# Editing a nanobody against a LytTR family regulator

The target is a LytTR family transcriptional regulator from Absicoccus porci.

Target sequence: MKVVYEQVHEMEEESAYIRAVEKTSTIQSAIDLLKSGDGVIWCRHQNKIIRIPMHQIYYVESVDKHTYVYLMNTWYETKHRLYELENVLDPLFARCSKAMIINLRKVKQVQYEMGGRMRAELFNGEEVIISRSYVKEIKRRLDL

Starting nanobody sequence: EVQLVESGGGLVQAGGSLRLSCVASGITLSKFHLAWYRQPPGNERDWVATIYGDSTRYADSVKGRFTVSRDNAKNTLYLQMNSLEPEDTATYYCWDRSNQIWGQGTLVTVSS

Predicted starting complex, target first:
């Protein structure tokens, strides 16, 4: 398939146009990836409700009763519960433990650990743990 | 083998100060995400302060009174607590997010 990239001005509407004989699973996956960048999660910061683009999210974590959305170098609290976010976050987000959802786009590298867990390094240099029961699905998603 | 150990807790009168230390052994403290939590008696554990990358943040209830810091040479996370109030009474825990390790906790009691 021929693929062409063209940079547009920041004020222009971004778009993708795909021509194919049929919509293969590969093409559907590419469409899903392109669409997932448009979603947002509403979060709280200093008495404001702010819009957070999903593509900026590195991971989401629940600690006790509080849910936090982590970006490259900051984080915000959301009122959403982790299970609600599983239904809203795009397909490139995956549960990696009872308390965490990771954005698979942000995984730079992984390292196997004793006890069947994985340690993921994210592109911002942060490391997170993928718990044993989630490793198989994450490996499948990362094509490992 | 791998653990975080808090110290510096104790009894202090209202208006006083304490500095808590959290020393890691068996590992190096995360360079990216370290936090303090506290659990008041009979209550759930609450977030207190976080170092995240180059940023620090504080719960509204402690902002301006508490300061989180670290000393990489000593492999230690600190919490400086000033102007303590009775509602600050809790067991304080350090948390290393990247290594997924909690400390054992140190009790702070603030009397009126």
């Amino acid at each position: 398939m021929k693929v062409v990239y063209e940079q547009v001005h920041e004020m222009e509407e971004e778009s993708a146009y795909i021509r194919a004989v049929e919509k293969t699973s590969t093409i559907q996956s590419a469409i899903d990836l392109l669409k997932s960048g448009d979603g947002v999660i509403w979060c709280r910061h200093q008495n404001k409700i702010i819009r957070i683009p999903m593509h900026q999210i590195y991971y989401v974590e629940s600690v006790d009763k509080h849910t936090y959305v982590y970006l490259m170098n900051t984080w915000y609290e959301t009122k959403h519960r982790l299970y609600e976010l599983e239904n809203v976050l795009d397909p490139l987000f995956a549960r990696c433990s009872k308390a965490m959802i990771i954005n698979l786009r942000k995984v730079k590298q992984v390292q196997y650990e004793m006890g069947g867990r994985m340690r993921a390094e994210l592109f911002n240099g942060e490391e997170v743990i993928i718990s044993r029961s989630y490793v198989k699905e994450i490996k499948r998603r990362l094509d490992l | 083998e791998v653990q975080l150990v808090e110290s510096g807790g104790g009894l202090v009168q209202a208006g006083g100060s304490l500095r808590l230390s959290c020393v890691a052994s068996g590992i190096t403290l995360s360079k990216f995400h370290l936090a303090w939590y506290r659990q008041p008696p009979g209550n759930e554990r609450d977030w207190v302060a976080t170092i995240y990358g180059d940023s620090t943040r504080y719960a509204d209830s402690v902002k301006g009174r508490f300061t989180v810091s670290r000393d990489n040479a000593k492999n230690t996370l600190y919490l400086q607590m000033n102007s303590l109030e009775p509602e600050d009474t809790a067991t304080y825990y350090c948390w290393d997010r990247s290594n997924q390790i909690w400390g054992q906790g140190t009790l702070v009691t603030v009397s009126s």

All structures and effects on binding described here are computed, and none has been tested by experiment.

## 1. H33->Y/R57->S

The starting nanobody is the first reference. Its H33, in CDR1, hydrogen-bonds to target Y59 and E126 and rests against Y70. Its R57, in CDR2, lies against target W75 and bonds to that residue's backbone.

If the binder is edited by H33->Y/R57->S, it is predicted to bind far less strongly. No reliable bound arrangement emerges. Disrupted hydrogen bonds are a plausible cause, but neither edit can be blamed individually.

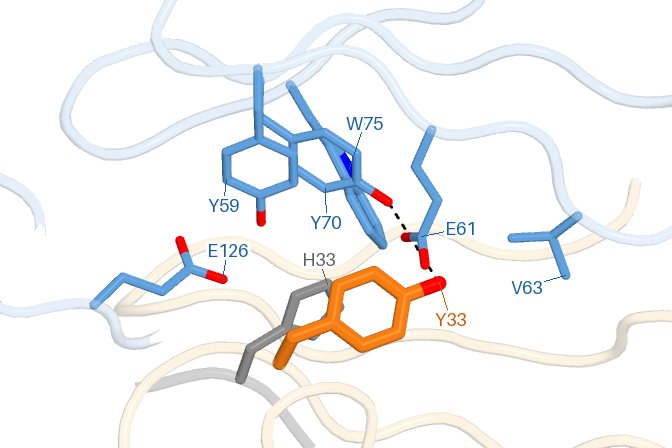
H33->Y near target Y59, Y70 and E126, with the old side chain gray, the new one orange and target residues blue. The close-ups each come from a single predicted structure, whose polar contacts are dashed; the text counts only contacts that most of the models share.

## 2. Y52->H/S98->R

Binder Y52, in CDR2, sits among target Y70, N73, T74, W75 and E126, hydrogen-bonding to E126 and the L71 backbone. Binder S98, in CDR3, bonds through its own backbone to target R119, and also touches target E127 and bonds to its backbone.

With Y52->H/S98->R in place, the modeled binder falls far short of the reference. Its placement is uncertain, so the effects of a smaller ring and a long, charged side chain cannot be separated.

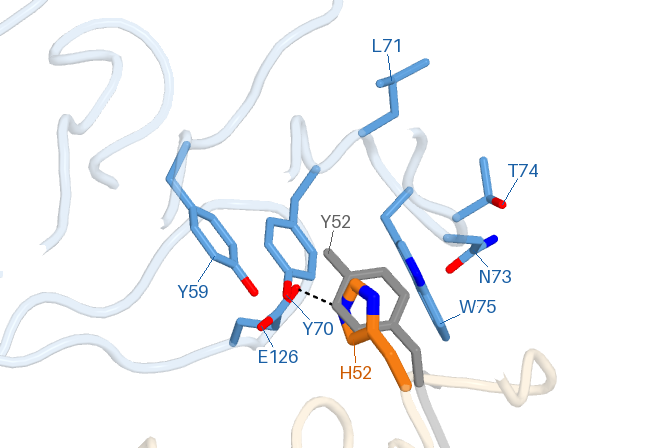
Y52->H among target Y70, L71, W75 and E126.

## 3. Y52->F

This edit removes only the hydroxyl from binder Y52, the group able to bond with target E126 and the L71 backbone.

The Y52->F variant is a keeper: it is predicted to bind better and becomes the reference. The hydrogen bonds disappear, but the ring still meets target Y70, N73, T74 and W75, and binder R97 gains contact with target V128. Burying a hydroxyl means stripping water from it, and its bonds here may not repay that cost.

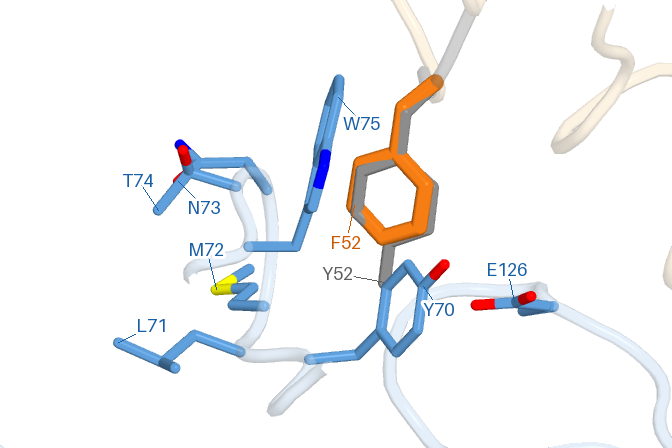
Y52->F among target Y70, N73, T74, W75 and E126.

## 4. S55->G/S98->A

Binder S55, in CDR2, only grazes target N73, while binder S98 hydrogen-bonds to the target's E127 backbone.

Relative to the reference, S55->G/S98->A is expected to bind far worse. The variant finds no convincing position on the target. Alanine has no hydroxyl to offer and glycine may loosen CDR2, so either edit could be responsible.

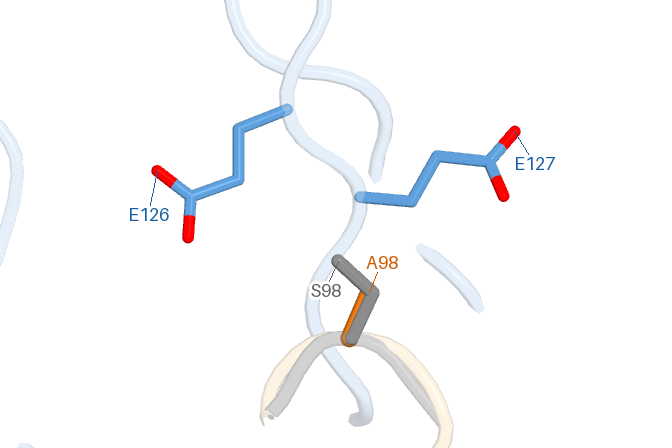
S98->A near target E126 and E127, with the variant laid onto the reference's pose.

## 5. F52->L/S98->Y

Binder F52 occupies the patch around target Y70 and W75, and binder S98 lies against target E127.

If the binder carries F52->L/S98->Y, its predicted binding is much weaker. The complex is too uncertain to interpret. Leucine may cover the patch less well than a flat ring, or tyrosine may crowd the target strand.

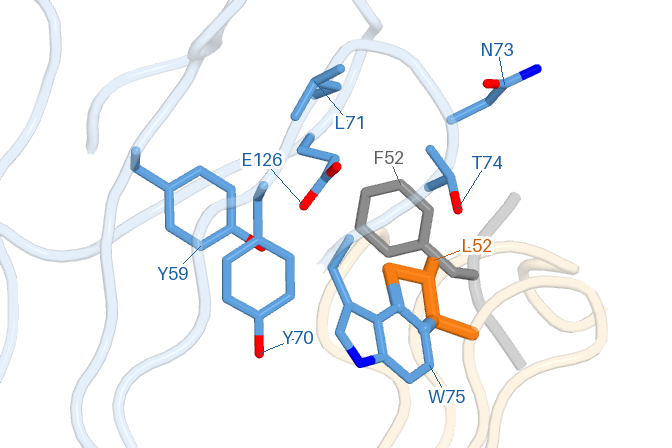
F52->L among target Y70, N73, T74 and W75.

## 6. S55->F

Binder S55, which just brushes target N73, becomes a large aromatic residue.

With S55->F in place, the binder is predicted to underperform the reference. The new ring does settle against target N73, and binder F52 now reaches target M72. More contact is therefore no guarantee of improvement, perhaps because a polar loop asparagine is a poor partner for a hydrophobic ring.

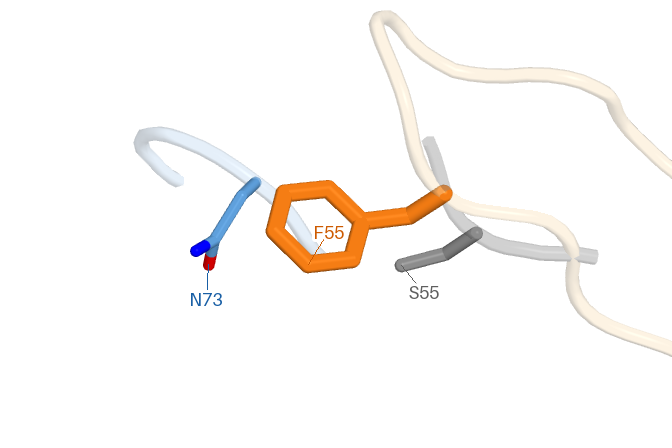
S55->F beside target N73.

## 7. F32->E

Binder F32, in CDR1, lies across target N124, G125 and E126, where a loop runs into a strand.

The F32->E variant is one to drop, with far worse computed binding. No dependable binding mode is found. Glutamate gives up the ring's broad surface and would put negative charge near target E126, both likely drawbacks.

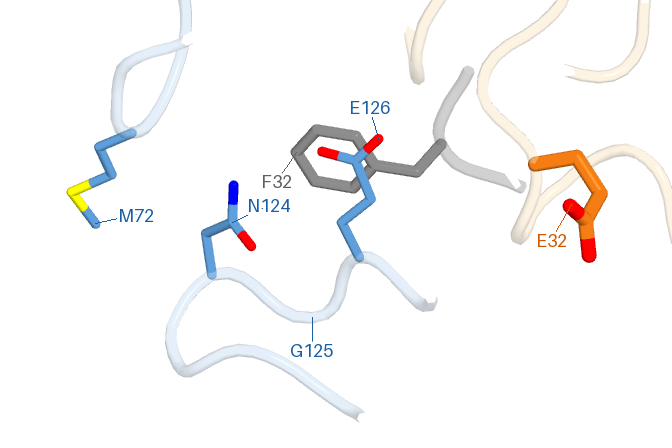
F32->E near target N124, G125 and E126, with the variant superimposed on the reference's pose.

## 8. F52->R

Arginine replaces the binder ring that rests on target Y70, N73, T74 and W75.

Relative to the reference, F52->R is predicted to bind about the same, so F52 stays. The arginine still lies against target Y70 and W75, bonds to the L71 and T74 backbones, and forms a salt bridge with E126. Elsewhere, binder W47 loses its packing against target W75, as does binder S98 against target E127. Polar gains and packing losses may roughly cancel.

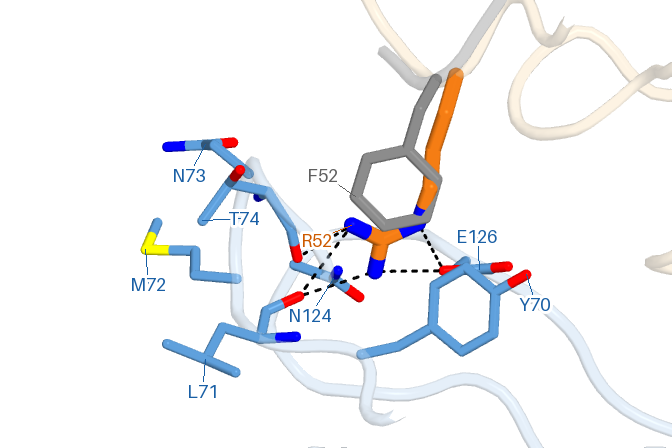
F52->R among target Y70, L71, T74 and E126.

## 9. R97->Y

Binder R97, in CDR3, touches target Y59, E61, M100 and V128 and forms salt bridges with E61 and E126.

If the binder is edited by R97->Y, it is expected to bind far less strongly. The variant cannot be placed with confidence. A neutral, rigid ring cannot form salt bridges, which suggests that this acidic site suits arginine's charge and reach.

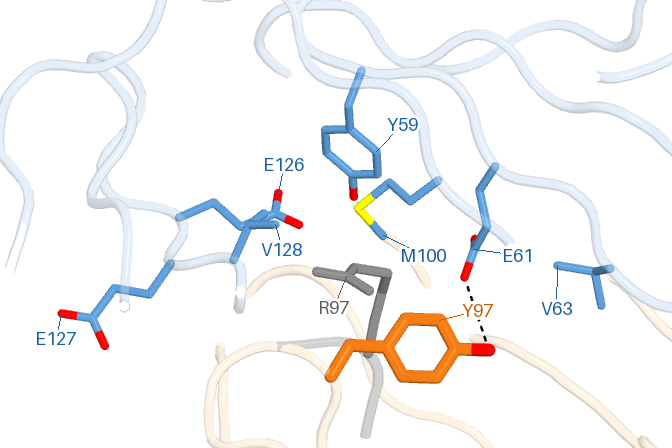
R97->Y among target Y59, E61, M100, E126 and V128.

## 10. R57->P

In the reference, binder R57 hydrogen-bonds to target T74 and the W75 backbone while lying against W75.

With R57->P in place, the modeled binder trails the reference. Its position on the target is unresolved. Proline lacks arginine's hydrogen-bond donors and restricts the backbone, and either change might disturb CDR2's fit.

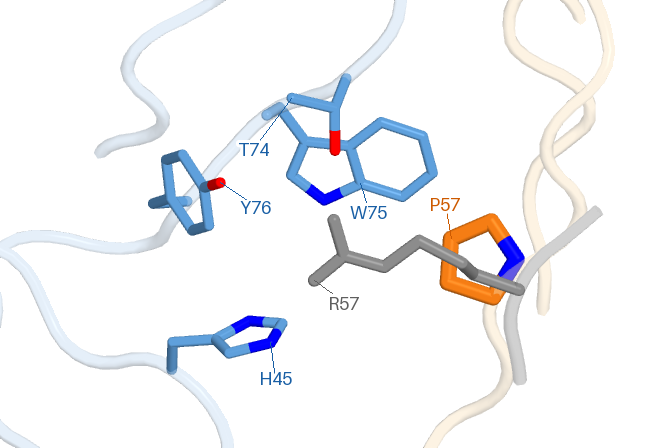
R57->P near target H45, T74, W75 and Y76.

## 11. R57->M

The same binder arginine, partner of target T74 and W75, now becomes a flexible, uncharged methionine.

The R57->M variant is dropped, as it is predicted to bind worse. Methionine keeps contact with target W75 but makes no hydrogen bonds, and binder R97 loses touch with target V128. Together with step 10, this suggests that arginine's polar tip contributes something packing alone cannot replace.

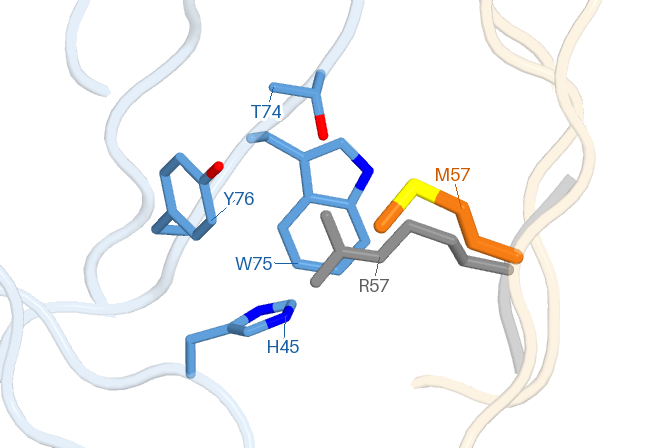
R57->M near target H45, T74, W75 and Y76.

## 12. F32->T

Small, neutral threonine replaces the binder ring covering target N124, G125 and E126.

Relative to the reference, F32->T is computed to bind far worse. It yields no trustworthy complex. Since an uncharged replacement also fares badly, charge repulsion is probably not the whole explanation for step 7, and the large nonpolar surface itself seems to matter.

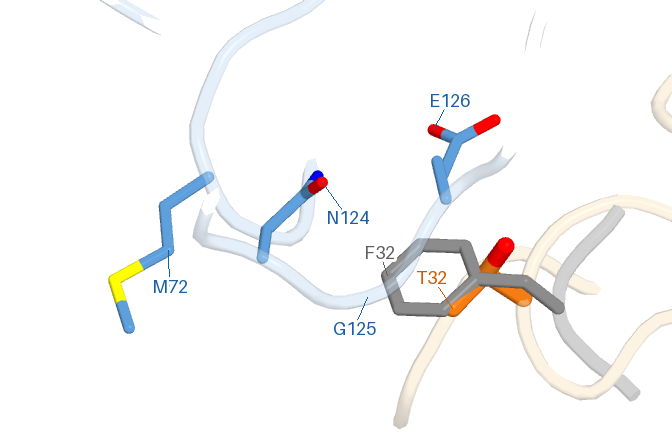
F32->T near target M72, N124, G125 and E126.

## 13. F52->W/S98->H

Both edits add bulk to the binder, at F52 against target Y70 and W75 and at S98 against target E127.

If the binder takes on F52->W/S98->H, it is predicted to bind much more weakly. No clear bound geometry results. Crowding at either site is possible, but this pair says little about tryptophan alone.

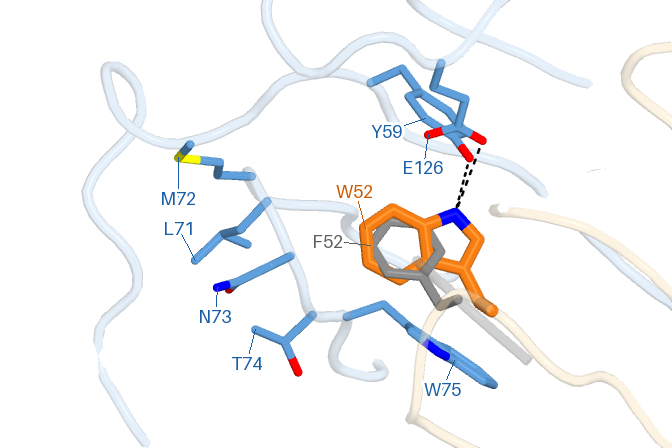
F52->W among target N73, T74, W75 and E126.

## 14. F32->L/S98->R

Binder F32 spans target N124 through E126, and binder S98 bonds to the backbone of the next target residue, E127.

With F32->L/S98->R in place, the binder is expected to underperform the reference. Binder L32 touches target N124 and E126, binder R98 meets target G125, and the whole nanobody shifts. Its framework W47 moves from target W75 to V63 and D64, and its F52 reaches target E126. Binder Y37 leaves target V63, and binder R45 loses a salt bridge to target D64. The new side chains seem to fit only at a cost to the original arrangement.

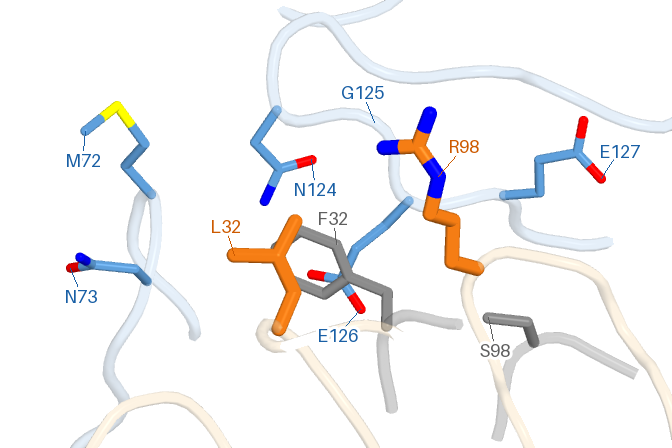
F32->L/S98->R near target N124, G125, E126 and E127.

## 15. F52->R/Q100->E

Binder F52 rests on the patch around target Y70 and W75, while binder Q100, in CDR3, touches target I129.

The F52->R/Q100->E variant is a keeper: it is predicted to bind far better and becomes the reference. Binder R52 repeats its contacts from step 8, including the salt bridge to target E126, and binder E100 still touches target I129. Binder S55 gains a hydrogen bond to the target's N73 backbone, while binder R97 loses contact with target Y59 and V128 and its salt bridge to E126.

Because F52->R alone is about neutral, Q100->E appears to make the difference, at least when R52 is present. It is never tried alone, and the contacts do not explain so large a gain.

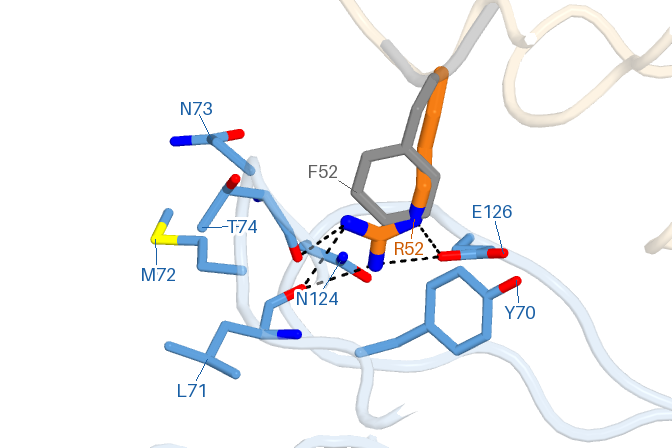
F52->R among target Y70, L71, N73, T74 and E126.

## The resulting design

The best design carries Y52->R/Q100->E relative to the start, reaching R52 by way of F52. It is predicted to bind far better than the starting nanobody, with moderate confidence in the modeled interface.

Final sequence: EVQLVESGGGLVQAGGSLRLSCVASGITLSKFHLAWYRQPPGNERDWVATIRGDSTRYADSVKGRFTVSRDNAKNTLYLQMNSLEPEDTATYYCWDRSNEIWGQGTLVTVSS

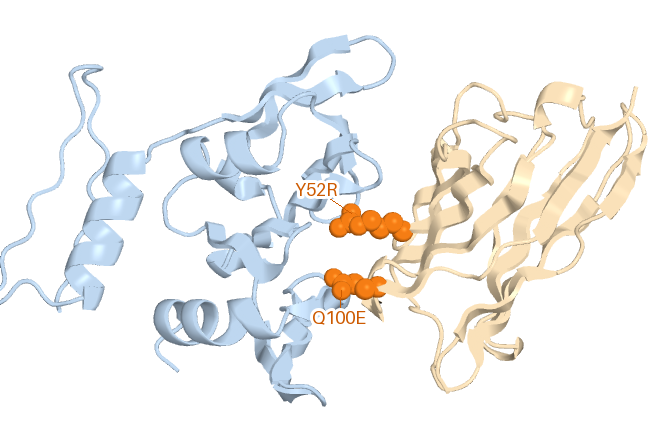
The final complex, with the target pale blue, the binder pale orange and the side chains changed by Y52->R/Q100->E as orange spheres.

## What this target wants from a binder

The predictions favor a large hydrophobic ring at binder position 32, over target N124 through E126. They also favor arginine at binder 97, paired with target E61, and at binder 57, bonding to target T74 and the W75 backbone. At binder 52, against target Y70 and W75, phenylalanine and arginine do about equally well, and the best result pairs R52 with binder E100 beside target I129.

They also favor keeping binder H33, bonded to target Y59 and E126, and binder S98, bonded to the target's E127 backbone. Every variant that changes either fares worse, although always alongside another edit.

The edits to avoid, on these predictions, are a small polar or acidic residue at binder 32, a bulky ring at 55, and uncharged replacements for the arginines at 57 and 97.